Fitting a nanobody to a secretion system sorting domain

How do you grip a surface where greasy side chains, charged lysines and the polar backbone of a beta strand lie side by side? Each asks for a different kind of partner. That is the problem posed by this site on the secretion system C-terminal sorting domain-containing protein from Aquipluma nitroreducens.

Here is the target: MSQKDGALVSGIITENQTFFIKKIFPNPVKDIVTVDVNTVSSGNIQVSLYNILGTEVKKFEPIYLSQGEQQFQLDLSILKQGIYILKVNMSGQVFSQVVKKS

And here is the starting nanobody: EVQLLESGGGLVQPGGSLRLSCAASGRTSSIDIMGWFRQAPGKGREFVATILWDDGFTYYGDSVKGRFTISRDNSKNTAYLQMNSLRAEDTAVYYCAAKRLPGEYEDGPGGSFYWGQGTQVTVSS

Folding the sequences together gives this model.
Amino acid sequence: MSQKDGALVSGIITENQTFFIKKIFPNPVKDIVTVDVNTVSSGNIQVSLYNILGTEVKKFEPIYLSQGEQQFQLDLSILKQGIYILKVNMSGQVFSQVVKKS
Amino acid sequence: EVQLLESGGGLVQPGGSLRLSCAASGRTSSIDIMGWFRQAPGKGREFVATILWDDGFTYYGDSVKGRFTISRDNSKNTAYLQMNSLRAEDTAVYYCAAKRLPGEYEDGPGGSFYWGQGTQVTVSS
Repeated sequence: MSQKDGALVSGIITENQTFFIKKIFPNPVKDIVTVDVNTVSSGNIQVSLYNILGTEVKKFEPIYLSQGEQQFQLDLSILKQGIYILKVNMSGQVFSQVVKKS
Repeated sequence: EVQLLESGGGLVQPGGSLRLSCAASGRTSSIDIMGWFRQAPGKGREFVATILWDDGFTYYGDSVKGRFTISRDNSKNTAYLQMNSLRAEDTAVYYCAAKRLPGEYEDGPGGSFYWGQGTQVTVSS
């Protein structure tokens, strides 16, 4: 579901949502960012970082998560300072968030 | 749509300073990030600096870090680039740029960049 064409109508989330990102921290991040997520069922997630030009600058190895509340860490230590878009994909659903690397 | 208007370019001696301004007008609520790029004759467009509009987080290209400072005044929808310790290799047309970033469940890079007309900076003795 895209928010580009408007706000979420009455906050409705589709019944096919496979995960919910609860928190990504710290932000700004120096080296390691932690992602709190709640998954509907177990499975692999794919995580990538993009720069503001839309170029993928880092692709992480797939991460297996059990069902329920999960936490994982991402090592960003080799990246230059900047503004990045973190993309999390599970079962075709995508979450994006601005990550400020300090 | 968004329109960007640069000002403040000019001729300056090496070691000197200039301050560029970029005023945004139109649908400015669709701007999440503003920044500066530059293009010297015969070269591609080079990233200079960017600022995240909501909290002021900044990021600089390696060639200008420590010498240039980007800032913003949200009440005027304006970004500024303070350029200090200028060198001959800073000679270029400087372009203001602005962009919408993707929302949380948006697949894709967000909006395209909006660009200003450019302002010439010439550093010459």

Every structure and every effect on binding here is a computed guess, presumably a reasonable one, and none is measured. Residues are numbered sequentially along each chain, not by an antibody scheme.

At the start, the binder's CDR2 loop lays Phe57 against target Pro28, Ile83 and Lys100, and pairs Asp55 with that same lysine. Framework Asp62 pairs with target Lys80. CDR3 follows the target strand from Val94 to Val98, while Ile33 in CDR1 meets target Ile52. Each step builds on the running best and is compared with it.

1. Leu52Phe makes predicted binding much weaker. This CDR2 position rests against target Lys100 with either side chain, so the contacts don't explain the drop. Perhaps a rigid ring fits the space less well than leucine. The starting design remains the running best.

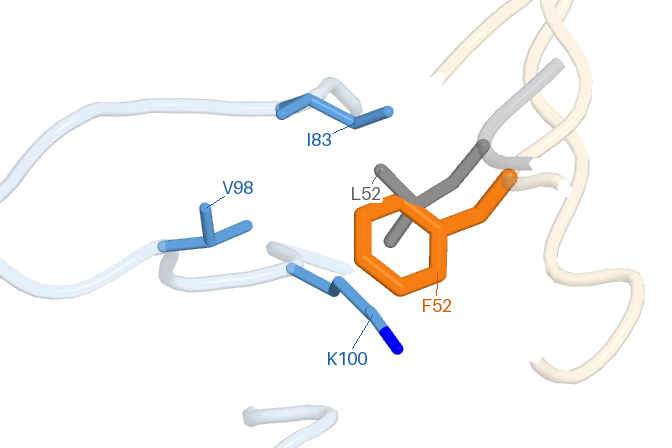
Leu52Phe, with the old side chain in gray, the new one in orange, and target Ile83, Val98 and Lys100 in blue. Each close-up shows one of several predicted models, with close polar atoms joined by dashes; the text counts only contacts that most of the models share.

2. I'd call Asp55Asn+Phe57Tyr a heavy loser for predicted binding to the target. The variant has no reliable pose, so its contacts can't be read. Asparagine removes the charge that paired with target Lys100, and tyrosine adds a hydroxyl to a ring that lay on nonpolar surface. Either CDR2 substitution could be responsible, and neither is kept.

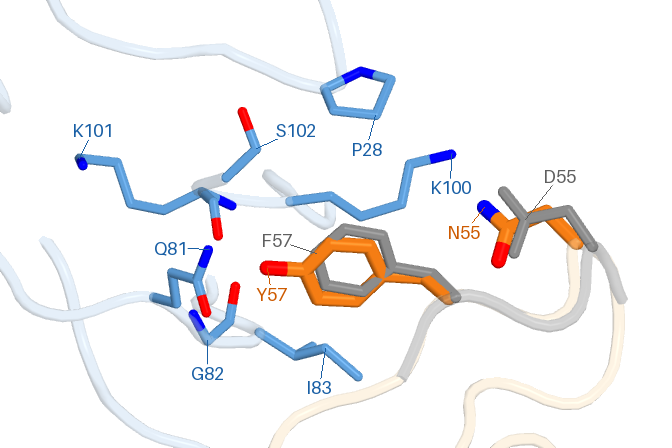
Asp55Asn+Phe57Tyr, laid onto the earlier design's pose, near target Pro28, Ile83 and Lys100.

3. The Tyr105Val variant of the binder loses a great deal of predicted affinity. The CDR3 tyrosine lay against target Phe95, whereas valine finds no lasting partner. Binder Glu104 also loses its hold on target Phe95 and Ser96, and the salt bridge to target Lys80 goes. New contacts with target Gln81 and Ile52 apparently can't compensate. I infer that the ring helps seat the loop, and it stays.

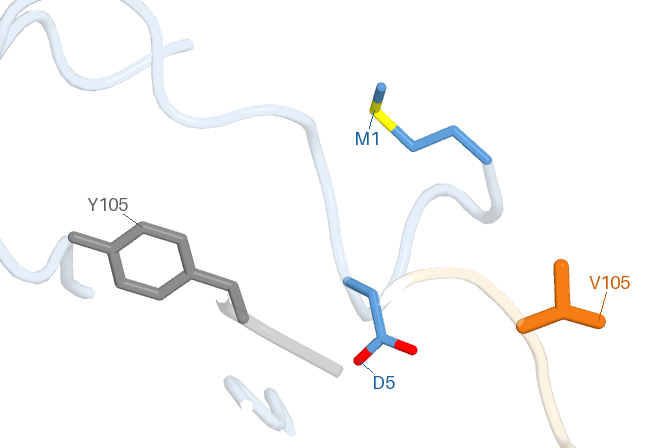
Tyr105Val, with the old binder laid onto the new pose and target Met1 and Asp5 drawn.

4. Ile33Leu+Pro109Val makes modelled binding stronger. In CDR3, proline had no consistent partner, but valine settles against target Tyr50, Gly54 and Ile85. In CDR1, leucine only grazes target Ile52, and binder Leu101 and Asp107 each give up a packing contact. Covering the new nonpolar patch seems the likelier benefit, though the two substitutions aren't tested apart. Both enter the running best.

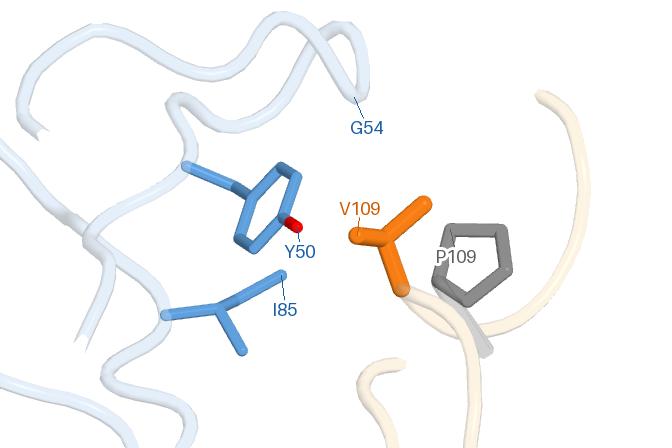
Pro109Val beside target Tyr50, Gly54 and Ile85.

5. I'd call Tyr59Thr a predicted winner for binding the target. The CDR2 tyrosine touched target Gln81 and Gly82 and hydrogen-bonded to the Gln81 backbone. Threonine keeps just the Gly82 contact, but binder Leu33 now reaches target Ile83. The smaller side chain may let the surfaces settle together in a way that outweighs the lost hydrogen bond. It is carried forward.

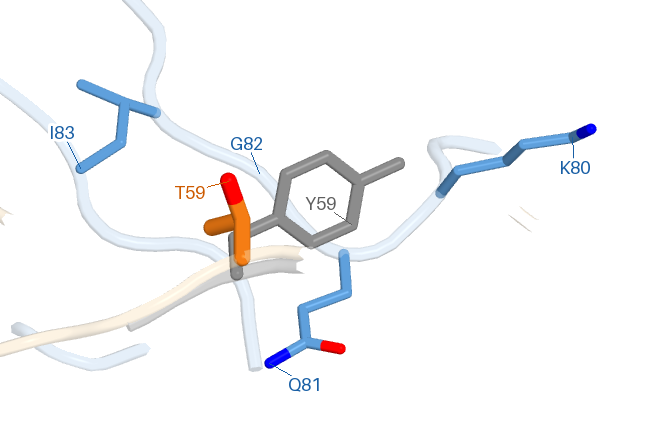
Tyr59Thr alongside target Lys80, Gln81, Gly82 and Ile83.

6. The Asp107Ser+Ser112Pro variant roughly keeps its predicted affinity. In the running best, CDR3 Asp107 forms a salt bridge with target Lys87, which serine hardly reaches. Binder position 112 has no regular contact either way. The bridge may be worth little, as is common for charges exposed to water, or the proline may offset its loss. The running best is unchanged.

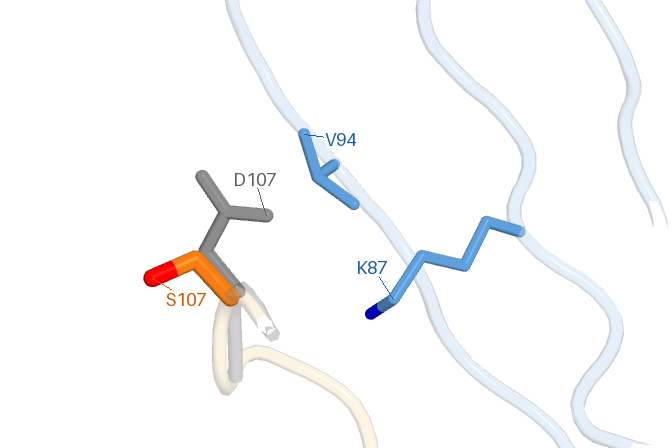
Asp107Ser with target Lys87 and Val94.

7. Phe57Asp+Glu104Met makes computed binding far weaker. Aspartate trades the ring's packing on target Pro28, Ile83 and Lys100 for a salt bridge to that lysine. Methionine, in CDR3, stays on target Phe95 and adds a backbone hydrogen bond with target Ser96. Elsewhere, binder Leu33 leaves target Ile83 and the bridge to target Lys80 breaks. I suspect the missing ring, but can't isolate it. The pair is dropped.

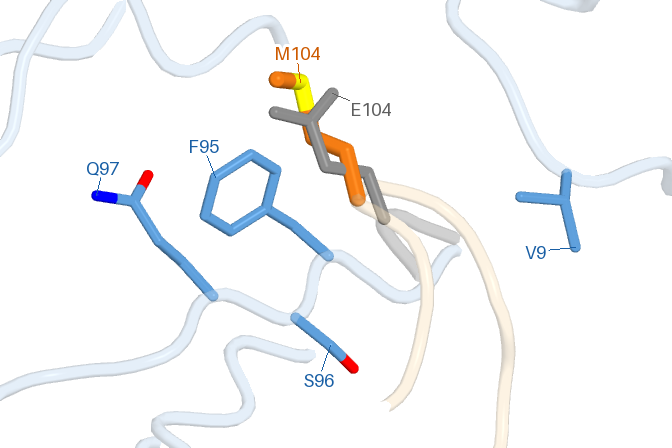
Glu104Met near target Val9, Phe95, Ser96 and Gln97.

8. I'd call Phe57Leu+Glu104Phe a loser by a wide margin in predicted binding. Leucine holds target Lys100 but misses Pro28 and Ile83. The new phenylalanine spreads over target Phe95, Gln97, Val9 and the amino terminus, and its backbone bonds to target Ser96. That extra contact seemingly can't repay the losses in CDR2, or those at target Gln17 and Lys87. Neither substitution is kept.

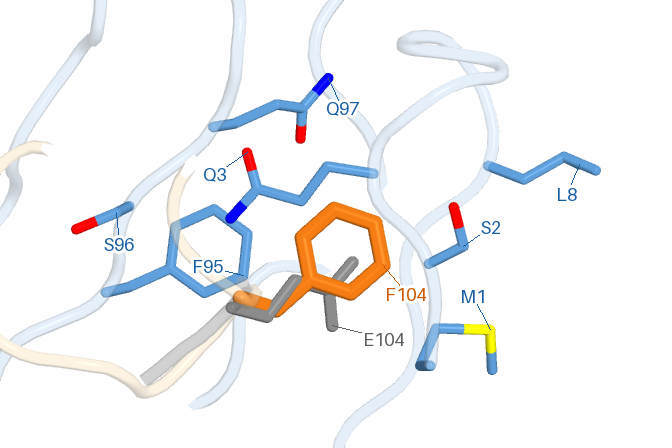
Glu104Phe among target Met1, Ser2, Gln3, Phe95, Ser96 and Gln97.

9. The Leu33Phe+Leu52Met variant is predicted to lose affinity sharply. The CDR1 phenylalanine keeps target Ile52 but lets go of Ile83, while the CDR2 methionine adds target Val98 to Ile83 and Lys100. In CDR3, hydrogen bonds rearrange and Pro102 comes off target Ile85 and Ser96. Bulkier or longer side chains here may displace that loop. Both leucines stay.

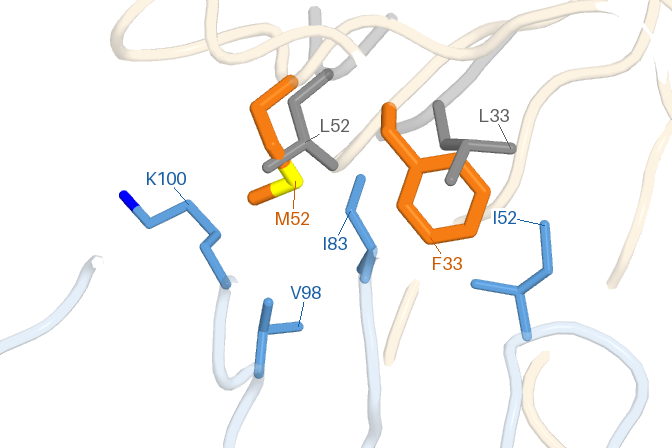
Leu33Phe+Leu52Met with target Ile52, Ile83, Val98 and Lys100.

10. Lys99Arg+Val109Pro makes predicted binding weaker. In CDR3, arginine hydrogen-bonds to the backbone of target Ile52, a residue the lysine only brushed. Restoring proline gives up target Tyr50, Gly54 and Ile85 for a faint touch on Lys87, and binder Glu106 loses its bond to target Ser96. This supports the idea that valine helped in step 4, again without isolating it. The running best stands.

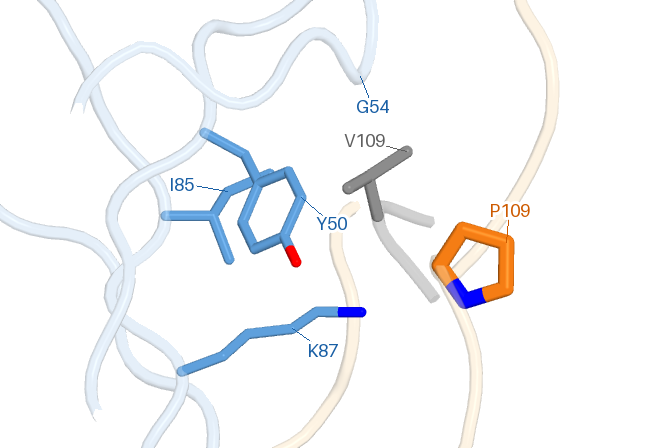
Val109Pro near target Tyr50, Gly54, Ile85 and Lys87.

11. I'd call Leu52Phe, now made on the current running best, a loser for modelled binding. Leucine here touches target Ile83 and Lys100. The ring keeps the lysine but swaps Ile83 for Val98, and binder Leu33 loses target Ile83 too. With phenylalanine falling short in two backgrounds, shape probably matters here beyond greasiness alone. Leucine is retained.

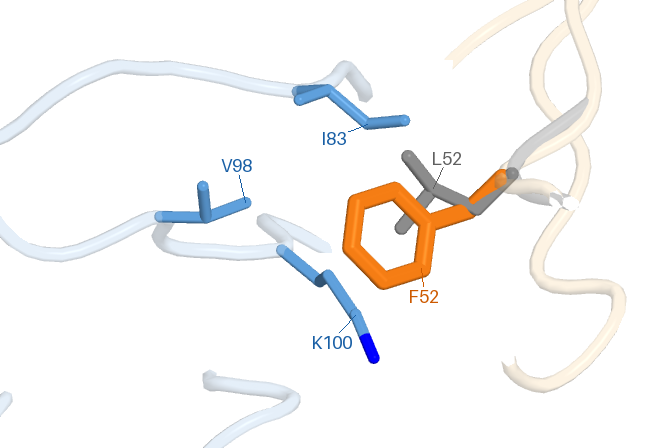
Leu52Phe beside target Ile83, Val98 and Lys100.

12. The Thr58Pro+Leu101Ile variant loses computed affinity. CDR2 position 58 skims target Gln81 before and after. In CDR3, isoleucine keeps target Val98 and adds Ile85, but binder Pro102 and Glu106 lose contacts with target Ser96, and binder Gly108 loses its hydrogen bond to target Lys87. Branching nearer the backbone might disturb the loop, though the proline could also contribute. We keep neither.

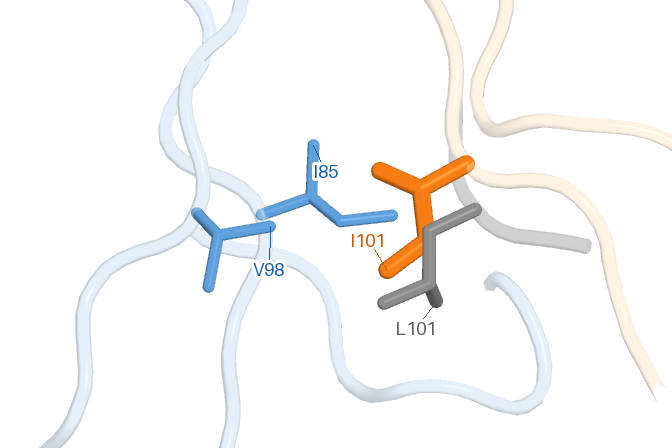
Leu101Ile with target Ile85 and Val98.

13. Phe57Leu+Val109Ile makes expected binding much weaker. As in step 8, leucine reaches target Lys100 but not Pro28 or Ile83. Isoleucine, although larger than valine, loses target Tyr50 while keeping Gly54 and Ile85. Both substitutions preserve nonpolar character, yet each covers less of its patch, which plausibly explains the result. The running best holds.

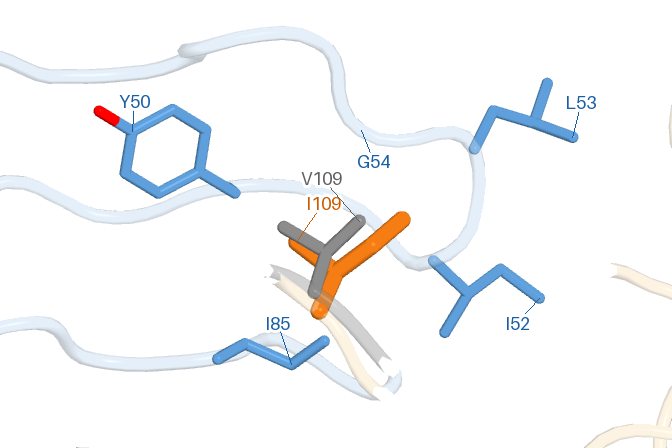
Val109Ile near target Tyr50, Ile52, Leu53, Gly54 and Ile85.

14. I'd call Lys99Trp a big loser for predicted binding. Where lysine made only glancing contact, tryptophan presses on target Ile52 and hydrogen-bonds to its backbone. But binder Leu33, Glu106 and Val109 lose contacts with target Ile83, Ser96 and Gly54, respectively. The large ring seems to gain its local fit at the expense of the wider interface. Lysine stays.

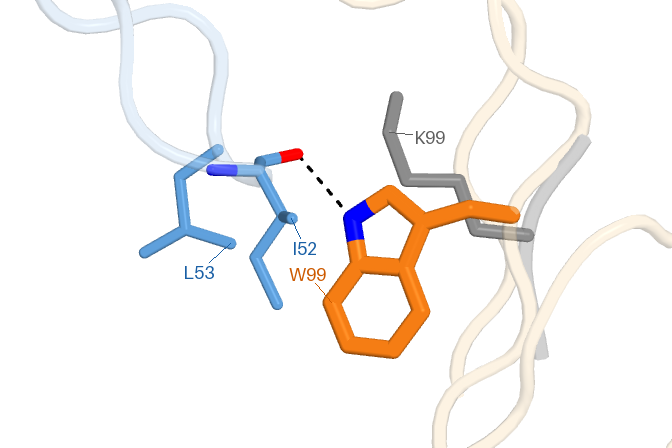
Lys99Trp next to target Ile52 and Leu53.

15. The Phe57Asp+Thr58Tyr variant loses much of its predicted affinity. Aspartate again pairs with target Lys100 and abandons Pro28 and Ile83. Tyrosine finds no stable contact where threonine had brushed target Gln81. The bridge to target Lys80 also goes, and binder Val109 leaves target Ile85. A matching charge looks a poor replacement for broad nonpolar packing, and this pair is set aside.

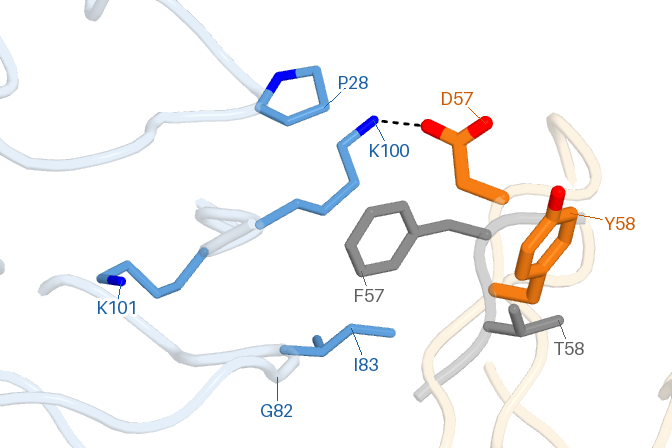
Phe57Asp+Thr58Tyr with target Pro28, Gly82, Ile83 and Lys100.

16. Thr50Ser+Glu104His makes predicted binding stronger. In CDR2, serine gives up threonine's faint contacts with target Ile52 and Ile83, and binder Leu33 slips off the latter. In CDR3, histidine keeps target Phe95 and hydrogen-bonds to the target's Ser96 backbone through both its own backbone and its side chain. Methionine and phenylalanine made only the backbone bond, so a polar ring may suit this strand, though serine could share the credit. Both join the running best.

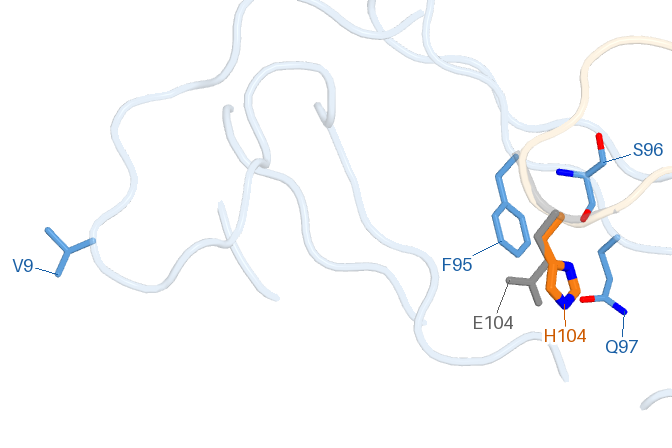
Glu104His near target Val9, Phe95, Ser96 and Gln97.

17. I'd call Thr59Tyr+Gly110Lys a heavy loser for computed binding. Tyrosine regains its hydrogen bond to the backbone of target Gln81, and the CDR3 lysine grazes target Gly54, where glycine had no steady partner. The pose shifts: CDR3 gains contacts with target Ile21, Ile52 and Gln97, but binder Thr58, His104 and Gly108 each lose a hydrogen bond. Step 5 already favored threonine, and replacing a flexible glycine may add strain. Neither is kept.

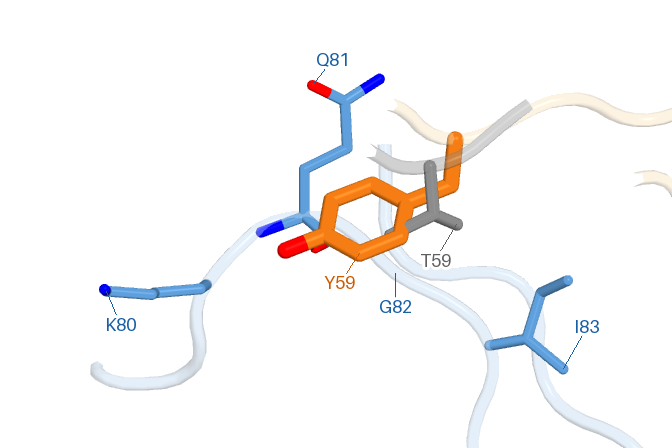
Thr59Tyr alongside target Lys80, Gln81, Gly82 and Ile83.

The best design overall comes from step 16. It carries Ile33Leu+Thr50Ser+Tyr59Thr+Glu104His+Pro109Val, has a confidently modelled interface, and is predicted to bind far better than the start.

Here is its sequence: EVQLLESGGGLVQPGGSLRLSCAASGRTSSIDLMGWFRQAPGKGREFVASILWDDGFTTYGDSVKGRFTISRDNSKNTAYLQMNSLRAEDTAVYYCAAKRLPGHYEDGVGGSFYWGQGTQVTVSS

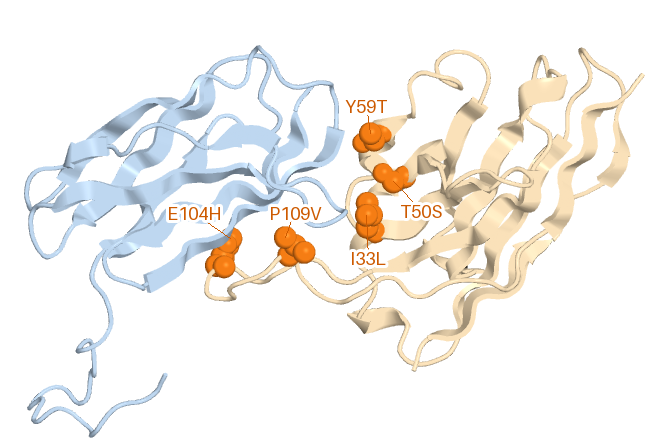
The whole final complex, with the target pale blue, the binder pale orange, and side chains that differ from the start as orange spheres.

So what does this target want from a binder? Around target Pro28, Ile83 and Lys100, the predictions favor phenylalanine at binder position 57 and leucine at 52. Every variant replacing that phenylalanine fares far worse, although each carries a second substitution. The favored design also keeps binder Asp55 and Asp62 opposite target Lys100 and Lys80, and puts a small threonine at 59 against target Gln81 and Gly82.

In CDR3, the predictions favor an aromatic Tyr105 on target Phe95 and hydrogen bonds to target Ser96. Judging from paired substitutions, they also favor histidine at binder position 104 and a compact valine at 109, the latter covering target Tyr50, Gly54 and Ile85. Binder Leu33, Phe37 and Phe113 supply nonpolar cover for the target's Ile52 and Leu53 loop, while binder Leu101 and Pro102 lie on the strands.

The predictions argue against large rings at binder positions 52, 59 and 99, and perhaps 33. More broadly, they disfavor substitutions that win a local contact while loosening the packing and hydrogen bonds around it.